Reading an antibody interface with an SMI1/KNR4 family protein

An antibody at this site has to cover exposed aromatic and aliphatic side chains while accommodating the charged groups and loop backbone among them. Burying a greasy surface can be rewarding, but a polar group stripped of water needs a new partner. The target is an SMI1/KNR4 family protein from Streptomycetaceae, possibly one domain of it, and the binder is an antibody Fv. All structures and binding effects here are computed, and none is measured in a laboratory.

Target sequence: MIHSKESVAAELDRVRQRPPADSAPPVLAAFTVKVADGESEAYAQRVRHVLSAVLHLARTAEFDDEDLPADEFPDWFTAISTRDGEARQEFSRDGRTAYLDRSGGNPWSLQNWIYRFDPDDDSRGWEFWDIVPVGPSRVHIWVDSWGESFFGSLELLWLLYTAGAAHVEGPEVRKASVWASEVHGR

Starting antibody: VH: QVHLVQSGAEVKEPGSSVTVSCKASGGTDTRPFFSWVRQAPGQGLEWMGGILPFFGQSTSAQRFQGRVTFTADESTTTVYMDLSSLRSDDTAVYYCARTPVYIDPERQEYVFLGADSWGQGTLVTVSS VL: EIVMTQSPATLSLSSGERATLSCRASRSVGTALAWYQQKPGQAPRLLIYDASKRATGFSARFAGSGSGTEFTLTISSLQSEDSAIYYCQQTSNSFPWTFGQGTKVEIK

This is the structural model for those sequences.
């Protein structure tokens, strides 16, 4: 098992507060996001909001096949995360289309998406490390994938696209010192 | 139905690098997983790694990590394998192979079917 | 890494006989198992995917079966054009993907 209640609690802490440079594993995986509307800080906040909500559930809830409470999720995410998809925001409609076009996959329902974060479910091959705006239209998403360059991440891609990504590239495994330079350099 | 055409044979010096290209044509609008598989003279098939171009995800067998890179150019429907620090036991025929991929709607996981299209192979000879 | 082991290494049979090729995985791969046919000087050709589904262009003489760790390819009436090396491959979500070492089928 790659997740536990303890690892998810630490993951939630990283969503709320950037981890120190010396706490990182030797390598991290990076996704490179082009933010469609050029608002990389607002994009990062949308991603953090959704992750905070779901990781709180992952830490505290029982994953016993019943629907979990969704009241802490932002409206744009709950509305787009259905089979029919109701766009409350232009970025979420455009992102849903980009995800489906690029993946050839299926839309996520909210409850199926939430259940991917069950600590006993190894289908999620990553844990959040950091999100770093590196320009007005560019964001890096850093995750711990335990050194793997190919891992289960479709639920992450759903979030990244529906939050407003035009393109997501990666992941690429990088030395953690690259991440540290982005956030602590100069 | 899908046709994979690889770049031509190469003769290389030890310590150099090689790039093999693989252009896909004639298929549907799916974005499959592309594998690279090599076969030394008289030997079996060896999977080297591959790339899933629509998200840019790639992976390699551990024995090639640090010396192999897989890339894709979606505009030309071409995938590439770069192998560096060549040595004589890298002499082989290198194949690209296309594997259809879909996402299981219940599991929301990749499903990889078998490699249904193969390139003609590219002989790379590393002289001593 | 999942090790794929094929047996026998060589299978010499007369035309019309039934050939049985085995493939064993070191861990379960579910039904994510493919078989390939390779003739001298040619690229491999997909024969069976998803353990038991036959690729287009191969007759019903070819049948795949098995799941988990034990897999079989059967050729019900061996023809001269079936002389080739047959490889199994696991294609699960467990990378790296791995081939068996091959079974050479010869017609006497």
């Amino acid at each position: 098992m790659i997740h536990s209640k303890e690892s998810v609690a630490a993951e939630l802490d990283r969503v709320r507060q950037r981890p120190p440079a010396d706490s990182a594993p030797p390598v991290l995986a990076a996704f490179t996001v082009k933010v469609a509307d050029g608002e990389s800080e607002a994009y990062a906040q949308r991603v953090r909001h959704v992750l905070s909500a779901v990781l709180h559930l992952a830490r505290t809830a029982e994953f016993d096949d019943e629907d979990l409470p969704a009241d802490e999720f932002p409206d744009w995410f709950t509305a787009i995360s259905t089979r029919d998809g109701e766009a409350r925001q232009e970025f979420s409609r455009d992102g849903r289309t980009a995800y489906l076009d690029r993946s050839g996959g299926n839309p996520w329902s909210l409850q199926n998406w939430i259940y991917r974060f069950d600590p006993d479910d190894d289908s999620r091959g990553w844990e959040f490390w950091d999100i770093v705006p590196v320009g007005p239209s560019r964001v890096h998403i850093w995750v711990d994938s335990w050194g793997e360059s190919f891992f289960g991440s479709l639920e992450l891609l759903w979030l990244l696209y529906t939050a407003g990504a035009a393109h997501v590239e990666g992941p690429e495994v990088r030395k953690a010192s690259v991440w540290a330079s982005e956030v602590h350099g100069r | 139905q899908v046709h994979l055409v690889q770049s031509g044979a190469e003769v290389k010096e030890p310590g150099s690098s090689v790039t093999v290209s693989c252009k896909a044509s004639g298929g549907t609008d799916t974005r499959p997983f592309f594998s690279w598989v090599r076969q030394a003279p008289g030997q079996g098939l060896e999977w080297m790694g591959g790339i899933l171009p629509f998200f840019g995800q790639s992976t390699s067998a551990q024995r090639f990590q640090g010396r192999v890179t897989f890339t894709a150019d979606e505009s030309t429907t071409t995938v590439y394998m770069d192998l560096s620090s060549l040595r004589s036991d890298d002499t082989a025929v290198y194949y690209c192979a296309r594997t259809p991929v879909y996402i299981d709607p219940e599991r929301q996981e990749y499903v990889f079917l078998g490699a249904d299209s193969w390139g003609q192979g590219t002989l790379v000879t590393v002289s001593s | 890494e999942i090790v794929m082991t094929q047996s026998p290494a060589t299978l010499s049979l007369s035309s019309g006989e039934r050939a049985t090729l085995s493939c064993r995985a070191s861990r379960s791969v579910g039904t994510a198992l493919a078989w390939y046919q390779q003739k001298p000087g040619q690229a491999p050709r997909l024969l069976i995917y998803d353990a038991s589904k036959r690729a287009t262009g191969f007759s019903a003489r070819f049948a795949g079966s098995g799941s988990g760790t034990e897999f079989t390819l059967t050729i019900s009436s061996l023809q001269s054009e079936d002389s080739a090396i047959y490889y199994c491959q696991q294609t699960s979500n467990s990378f790296p993907w791995t081939f068996g070492q091959g079974t050479k089928v010869e017609i006497k």

Numbering runs sequentially along each chain, and antibody residues are labelled heavy or light. At the outset, heavy F33, L52, Q57, T59, Y110 and F112 join light F95 around target F150. Heavy F54 and F55 lie against the target helix bearing R102 and S103, while CDR-H3 reaches target W108, R116 and S123. Each design makes one substitution in the current lead, the best design so far, and is compared with it.

1. Is the light F95L design expected to gain or lose affinity for the target? It is expected to lose affinity. This CDR-L3 residue rests against target F150, and leucine still touches that ring. Leucine is hydrophobic too, but it lacks the broad, flat face of phenylalanine, so the smaller side chain probably makes a poorer fit. The starting antibody remains the current lead.

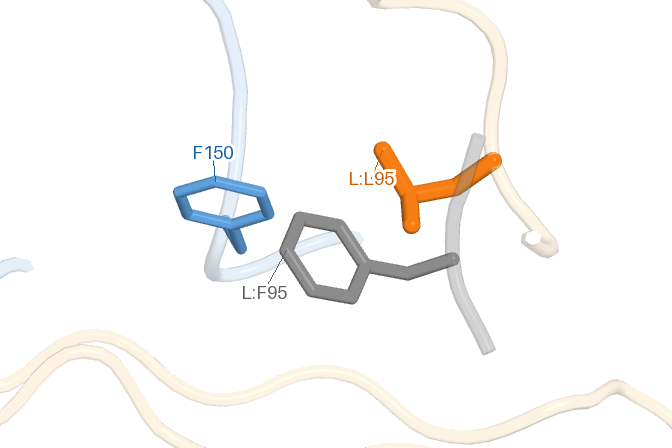
Light F95L beside target F150, with the old side chain in gray, the new one in orange and the target in blue. Only one of the repeated predictions is pictured each time, with dashes for its possible hydrogen bonds; the discussion ignores those that don't recur across predictions.

2. What does light F95P do to binding? It is predicted to weaken binding. Proline keeps contact with target F150, but its small ring offers less surface and constrains the loop backbone. Heavy Y110 loses contact with F150 and heavy F54 with target S103, while heavy Q108 gains a hydrogen bond to the backbone of target N106. That gain apparently cannot make up for looser packing, and light F95 stays.

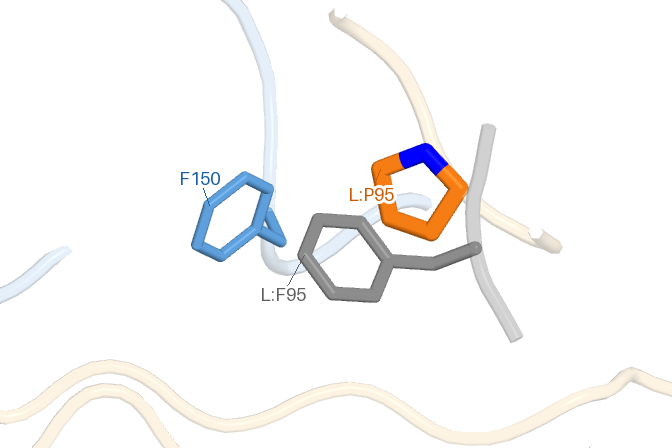
Light F95P beside target F150.

3. What is the verdict on heavy F54L? Unfavourable, with weaker predicted binding. In CDR-H2, the phenylalanine lies against target R102 and S103. Leucine keeps the R102 contact and adds a hydrogen bond to it through its own backbone, but no longer reaches S103. An aromatic face can lie along an arginine side chain, and it may cover this stretch of helix better than a branched aliphatic group does. The substitution is dropped.

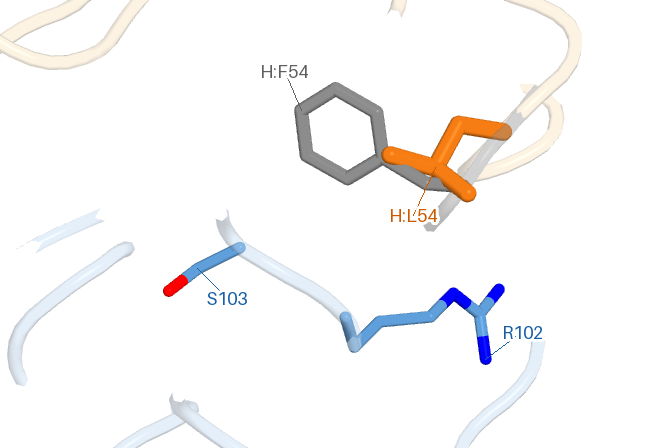
Heavy F54L with target R102 and S103.

4. Does heavy Q108P improve predicted binding, or is it a liability? It is predicted to be a severe liability. This CDR-H3 glutamine sits against target W108, and its backbone hydrogen-bonds to target R116. With proline, the antibody has no reliably modelled position on the target, so new contacts cannot be described. Losing the long side chain, restricting the backbone, or both could be responsible. The current lead is unchanged.

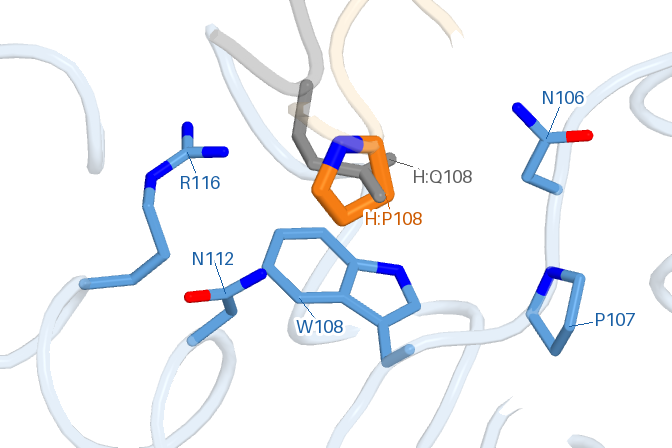
Heavy Q108P with target N106, P107, W108, N112 and R116.

5. Is heavy Q108D predicted to raise or lower affinity? It is predicted to lower affinity sharply. Again, no dependable bound arrangement emerges. Aspartate has an ordinary backbone, so proline's rigidity cannot account for both results. Both replacements are shorter than glutamine and lack its amide, which suggests that a long, neutral, polar side chain suits the space beside target W108. The glutamine stays.

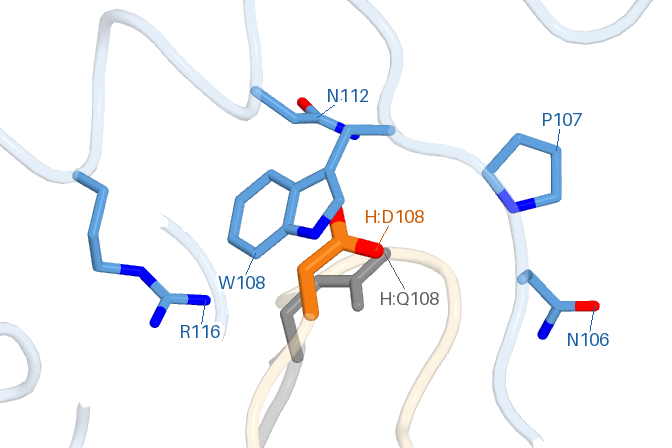
Heavy Q108D with target N106, P107, W108, N112 and R116.

6. How does heavy S58Q affect binding? Predicted binding holds about steady. This CDR-H2 position hydrogen-bonds to target S149 through its own backbone, and glutamine preserves that bond without finding another partner. An interaction made by the main chain can often survive a change of side chain. With no clear advantage, the substitution is not carried forward.

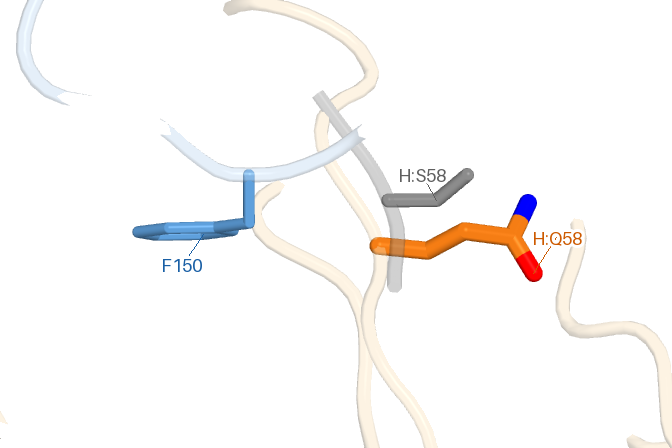
Heavy S58Q near target F150.

7. What is the verdict on heavy P53L? Favourable: predicted binding improves. Neither proline nor leucine makes a persistent contact with the target, so the contacts do not explain the gain. The position lies in CDR-H2 between heavy L52 and F54, and removing proline's constraint may let the loop settle differently, though that is conjecture. This design becomes the current lead.

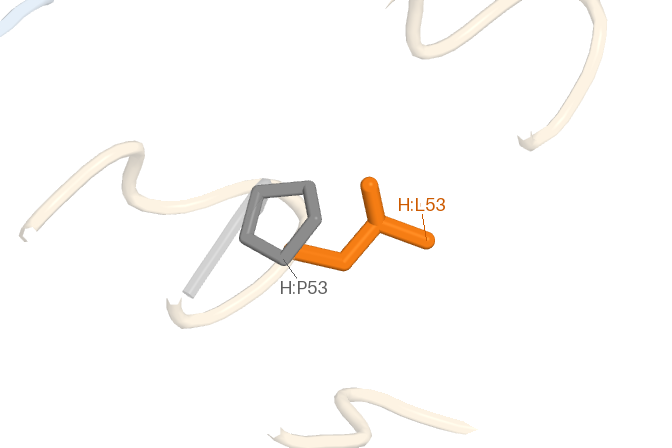
Heavy P53L, with no target residue near enough to be drawn.

8. Is heavy F54Y an improvement or a liability? It is a predicted liability. In the current lead, heavy F54 only grazes target R102, and tyrosine does the same. Nearby, heavy R31 loses its hydrogen bond to the R102 backbone. The added hydroxyl finds no evident partner and may disturb its surroundings, so aromatic character alone seems insufficient here. Phenylalanine is retained.

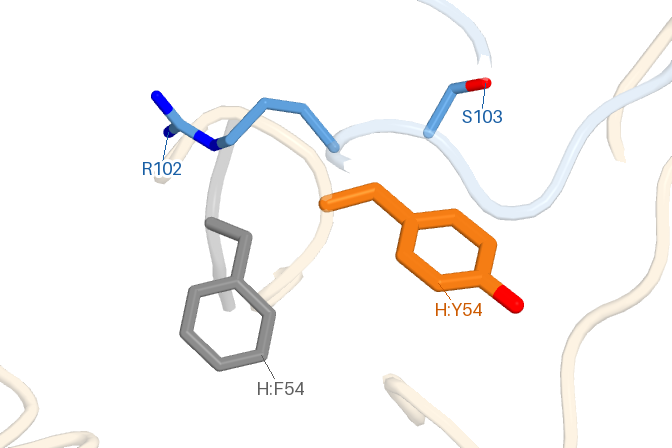
Heavy F54Y with target R102 and S103.

9. Is the heavy P105N design expected to gain or lose affinity? Likely neither; predicted affinity roughly holds. Proline at this CDR-H3 position just brushes target N106, and asparagine makes the same glancing contact. Its amide adds no hydrogen bond to the target, and the loop appears to tolerate the loss of the ring. The current lead keeps its proline.

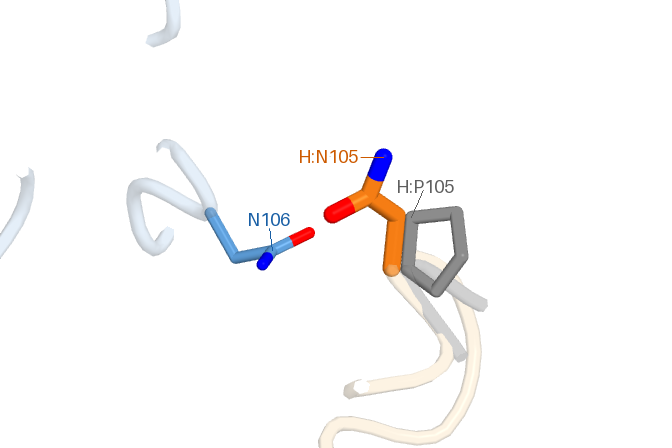
Heavy P105N beside target N106.

10. What does heavy F54D do to binding? It is predicted to weaken binding greatly. The faint contact with target R102 disappears, and the antibody shifts on the target. Heavy F55 leaves target R102 and S103, and heavy R31 loses a hydrogen bond to the backbone of target D101. In exchange, heavy Q57 meets target S149, and heavy S58 forms main-chain hydrogen bonds with S149 and F150. Aspartate might seem a natural partner for R102, but no salt bridge forms. Together with the leucine and tyrosine results, this suggests a preference for a large, wholly nonpolar ring, and heavy F54 stays.

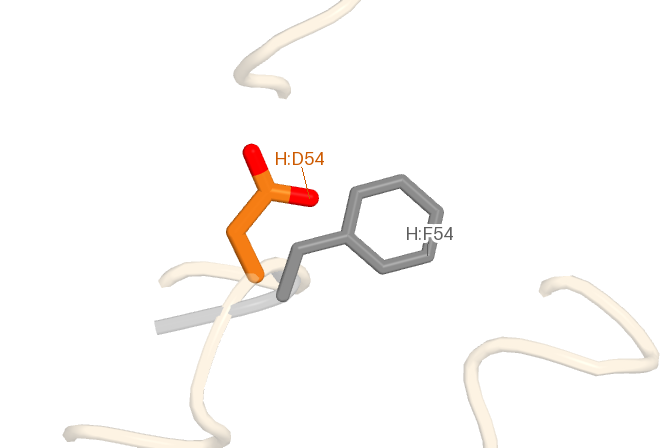
Heavy F54D, with the old binder laid onto the new pose and no target residue near enough to be drawn.

11. What is the verdict on light F95Q? Strongly unfavourable, with much weaker predicted binding. Phenylalanine rests against target F150, whereas the glutamine design cannot be placed on the target with confidence. A flexible polar amide is probably a poor replacement for a ring in this hydrophobic cluster. The current lead stands.

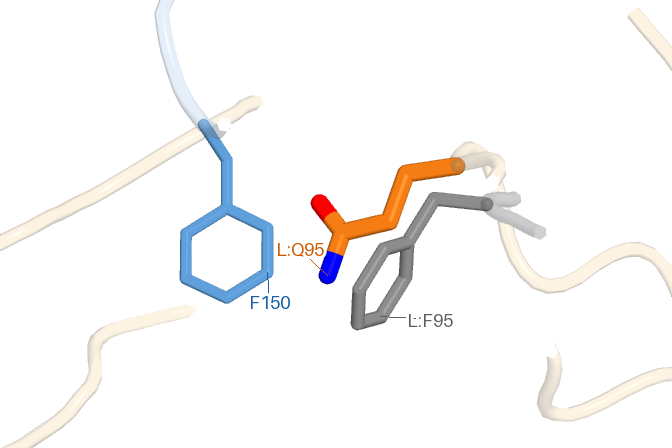
Light F95Q beside target F150.

12. Does heavy F55H help or hinder binding? It is predicted to help. Phenylalanine at this CDR-H2 position touches target R102, S103 and L157. Histidine keeps only the L157 contact among these, but hydrogen-bonds to the backbone of target G170 through both its side chain and its main chain. Heavy F54 now reaches target Y99 and L157, and heavy Q57 gains a hydrogen bond to the backbone of target F151. A smaller, polar ring seems well suited to this boundary between a hydrophobic helix surface and exposed loop backbone. The current lead now carries heavy P53L and F55H.

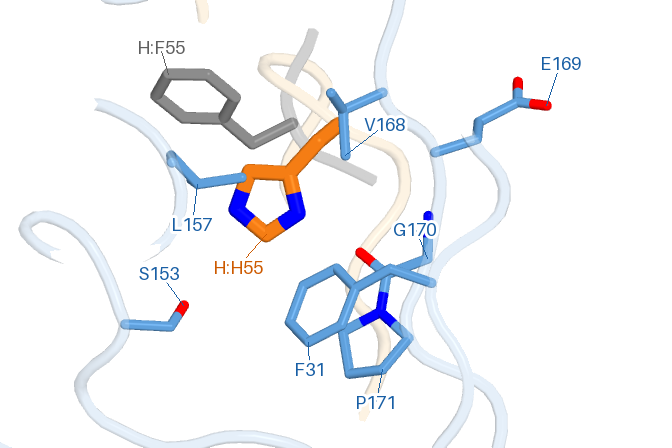
Heavy F55H with target F31, S153, L157, V168, E169, G170 and P171.

13. Is heavy Y110N expected to raise or lower affinity? It is expected to lower affinity by a large margin. The CDR-H3 tyrosine spans target F150 and L154, while asparagine only skims F150. The antibody shifts, and heavy F54 comes away from target Y99, R102 and S103. Heavy Q57 gains contact with target S149, heavy S58 bonds to the F150 backbone, and heavy Q65 hydrogen-bonds to target E148. These additions apparently cannot replace a large ring covering hydrophobic surface, and the tyrosine stays.

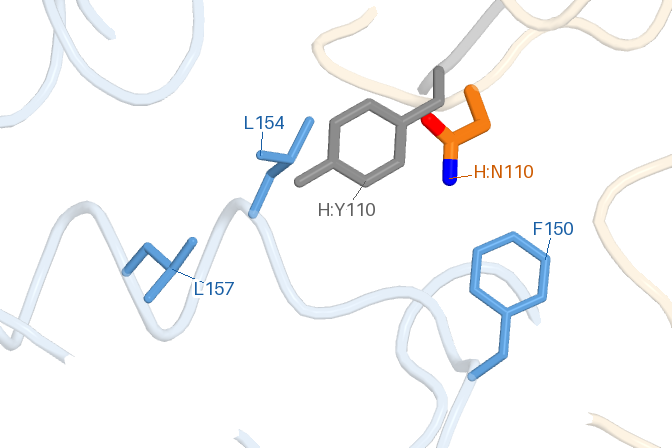
Heavy Y110N with target F150, L154 and L157.

14. What does heavy S58K do to binding? It is predicted to strengthen binding. Lysine preserves the backbone hydrogen bond to target S149 and adds a salt bridge to E172 on a target strand. The gain comes even though heavy F54 loses contact with target Y99 and heavy E74 loses a salt bridge to target R102. Glutamine made little difference here, albeit in an earlier lead, so the benefit probably comes from a positive charge with enough reach. Heavy S58K joins the current lead.

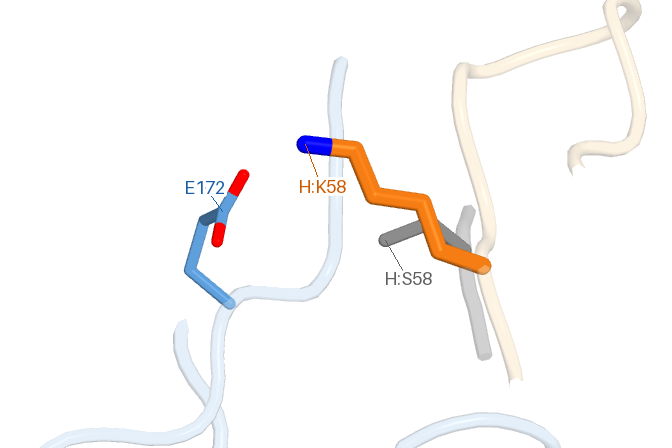
Heavy S58K with target E172.

15. What is the verdict on light F95V? Very unfavourable, with far weaker predicted binding. Valine still touches target F150, and the salt bridge between heavy E74 and target R102 returns, so the contacts alone do not explain the size of the loss. Leucine, proline, glutamine and valine all lack a broad aromatic face, which is plausibly what this position needs. Light F95 is kept.

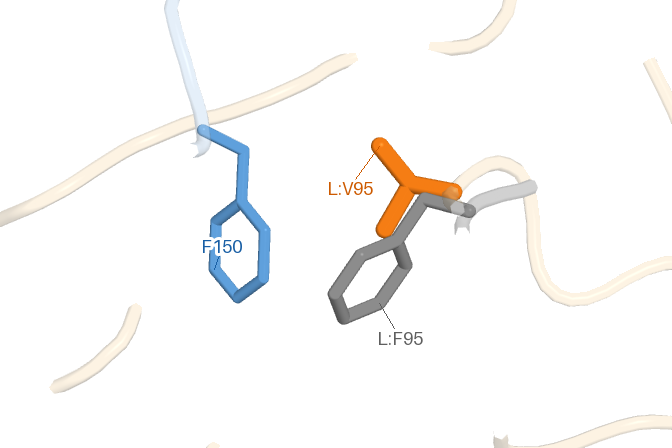
Light F95V beside target F150.

16. Does heavy R107V improve predicted binding, or is it a liability? Neither; it is predicted to be roughly neutral. This CDR-H3 residue hydrogen-bonds to target R116 through its own backbone, and valine does so too. The arginine's length and charge therefore seem to contribute little at the interface. The substitution is not adopted.

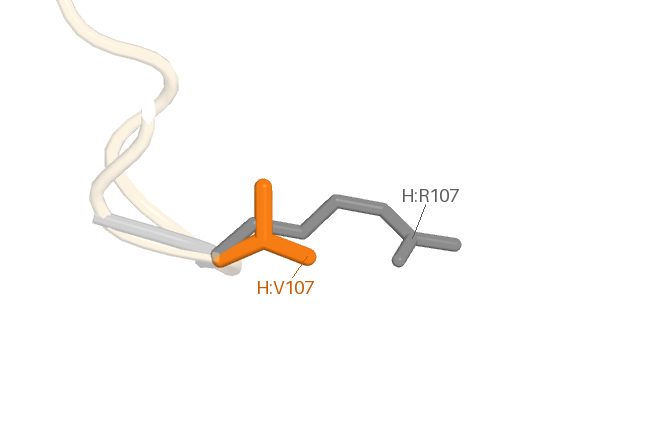
Heavy R107V, with no target residue near enough to be drawn.

17. Is the heavy R31Y design expected to gain or lose affinity? Likely neither; computed affinity stays about the same. In the current lead, this CDR-H1 arginine has only slight contact with target R102 and S103. Tyrosine lies more firmly against R102, but the closer contact brings no clear predicted benefit, perhaps because it is at the edge of the interface. The current lead is unchanged.

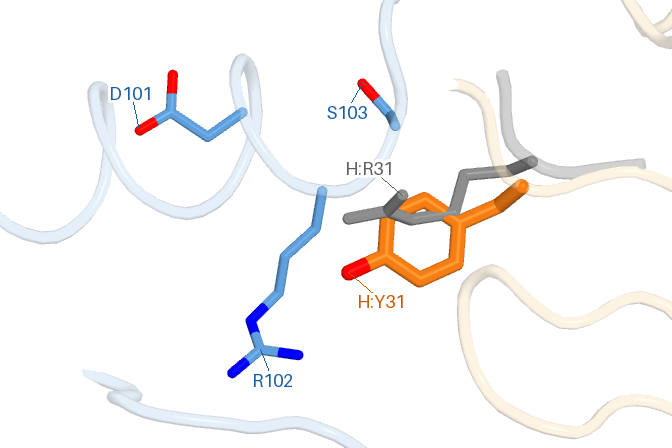
Heavy R31Y with target D101, R102 and S103.

The best design overall carries heavy P53L, F55H and S58K, all in CDR-H2. It is predicted to bind far better than the starting antibody, and its interface is modelled with confidence.

Final antibody: VH: QVHLVQSGAEVKEPGSSVTVSCKASGGTDTRPFFSWVRQAPGQGLEWMGGILLFHGQKTSAQRFQGRVTFTADESTTTVYMDLSSLRSDDTAVYYCARTPVYIDPERQEYVFLGADSWGQGTLVTVSS VL: EIVMTQSPATLSLSSGERATLSCRASRSVGTALAWYQQKPGQAPRLLIYDASKRATGFSARFAGSGSGTEFTLTISSLQSEDSAIYYCQQTSNSFPWTFGQGTKVEIK

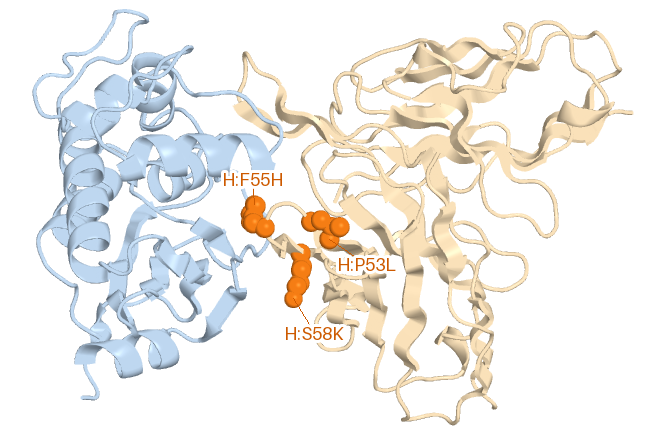
The whole final complex, with the target in pale blue, the binder in pale orange and the side chains that differ from the start as orange spheres.

The predictions favor a binder that encloses target F150 and covers the neighbouring hydrophobic helix surface. In the final design, heavy F33, L52, Q57 and T59 surround F150 together with light F95, heavy Y110 and I103 cover target L154, and heavy F54 lies across target R102, S103 and L157. Of the residues tried, phenylalanine is preferred at light 95 and heavy 54, and tyrosine at heavy 110.

Around that core, the predictions favor polar groups with specific partners: histidine at heavy 55 for the backbone of target G170, lysine at heavy 58 for target E172, and glutamine at heavy 108 beside target W108 and the P107 backbone. Leucine is preferred to proline at heavy 53, for reasons the contacts leave open. Heavy 31, 105 and 107 each tolerate the one alternative tried. The changes to avoid, on these predictions, are smaller or polar side chains at light 95 and heavy 54, even a tyrosine at heavy 54, a short polar residue at heavy 110, and proline or aspartate at heavy 108.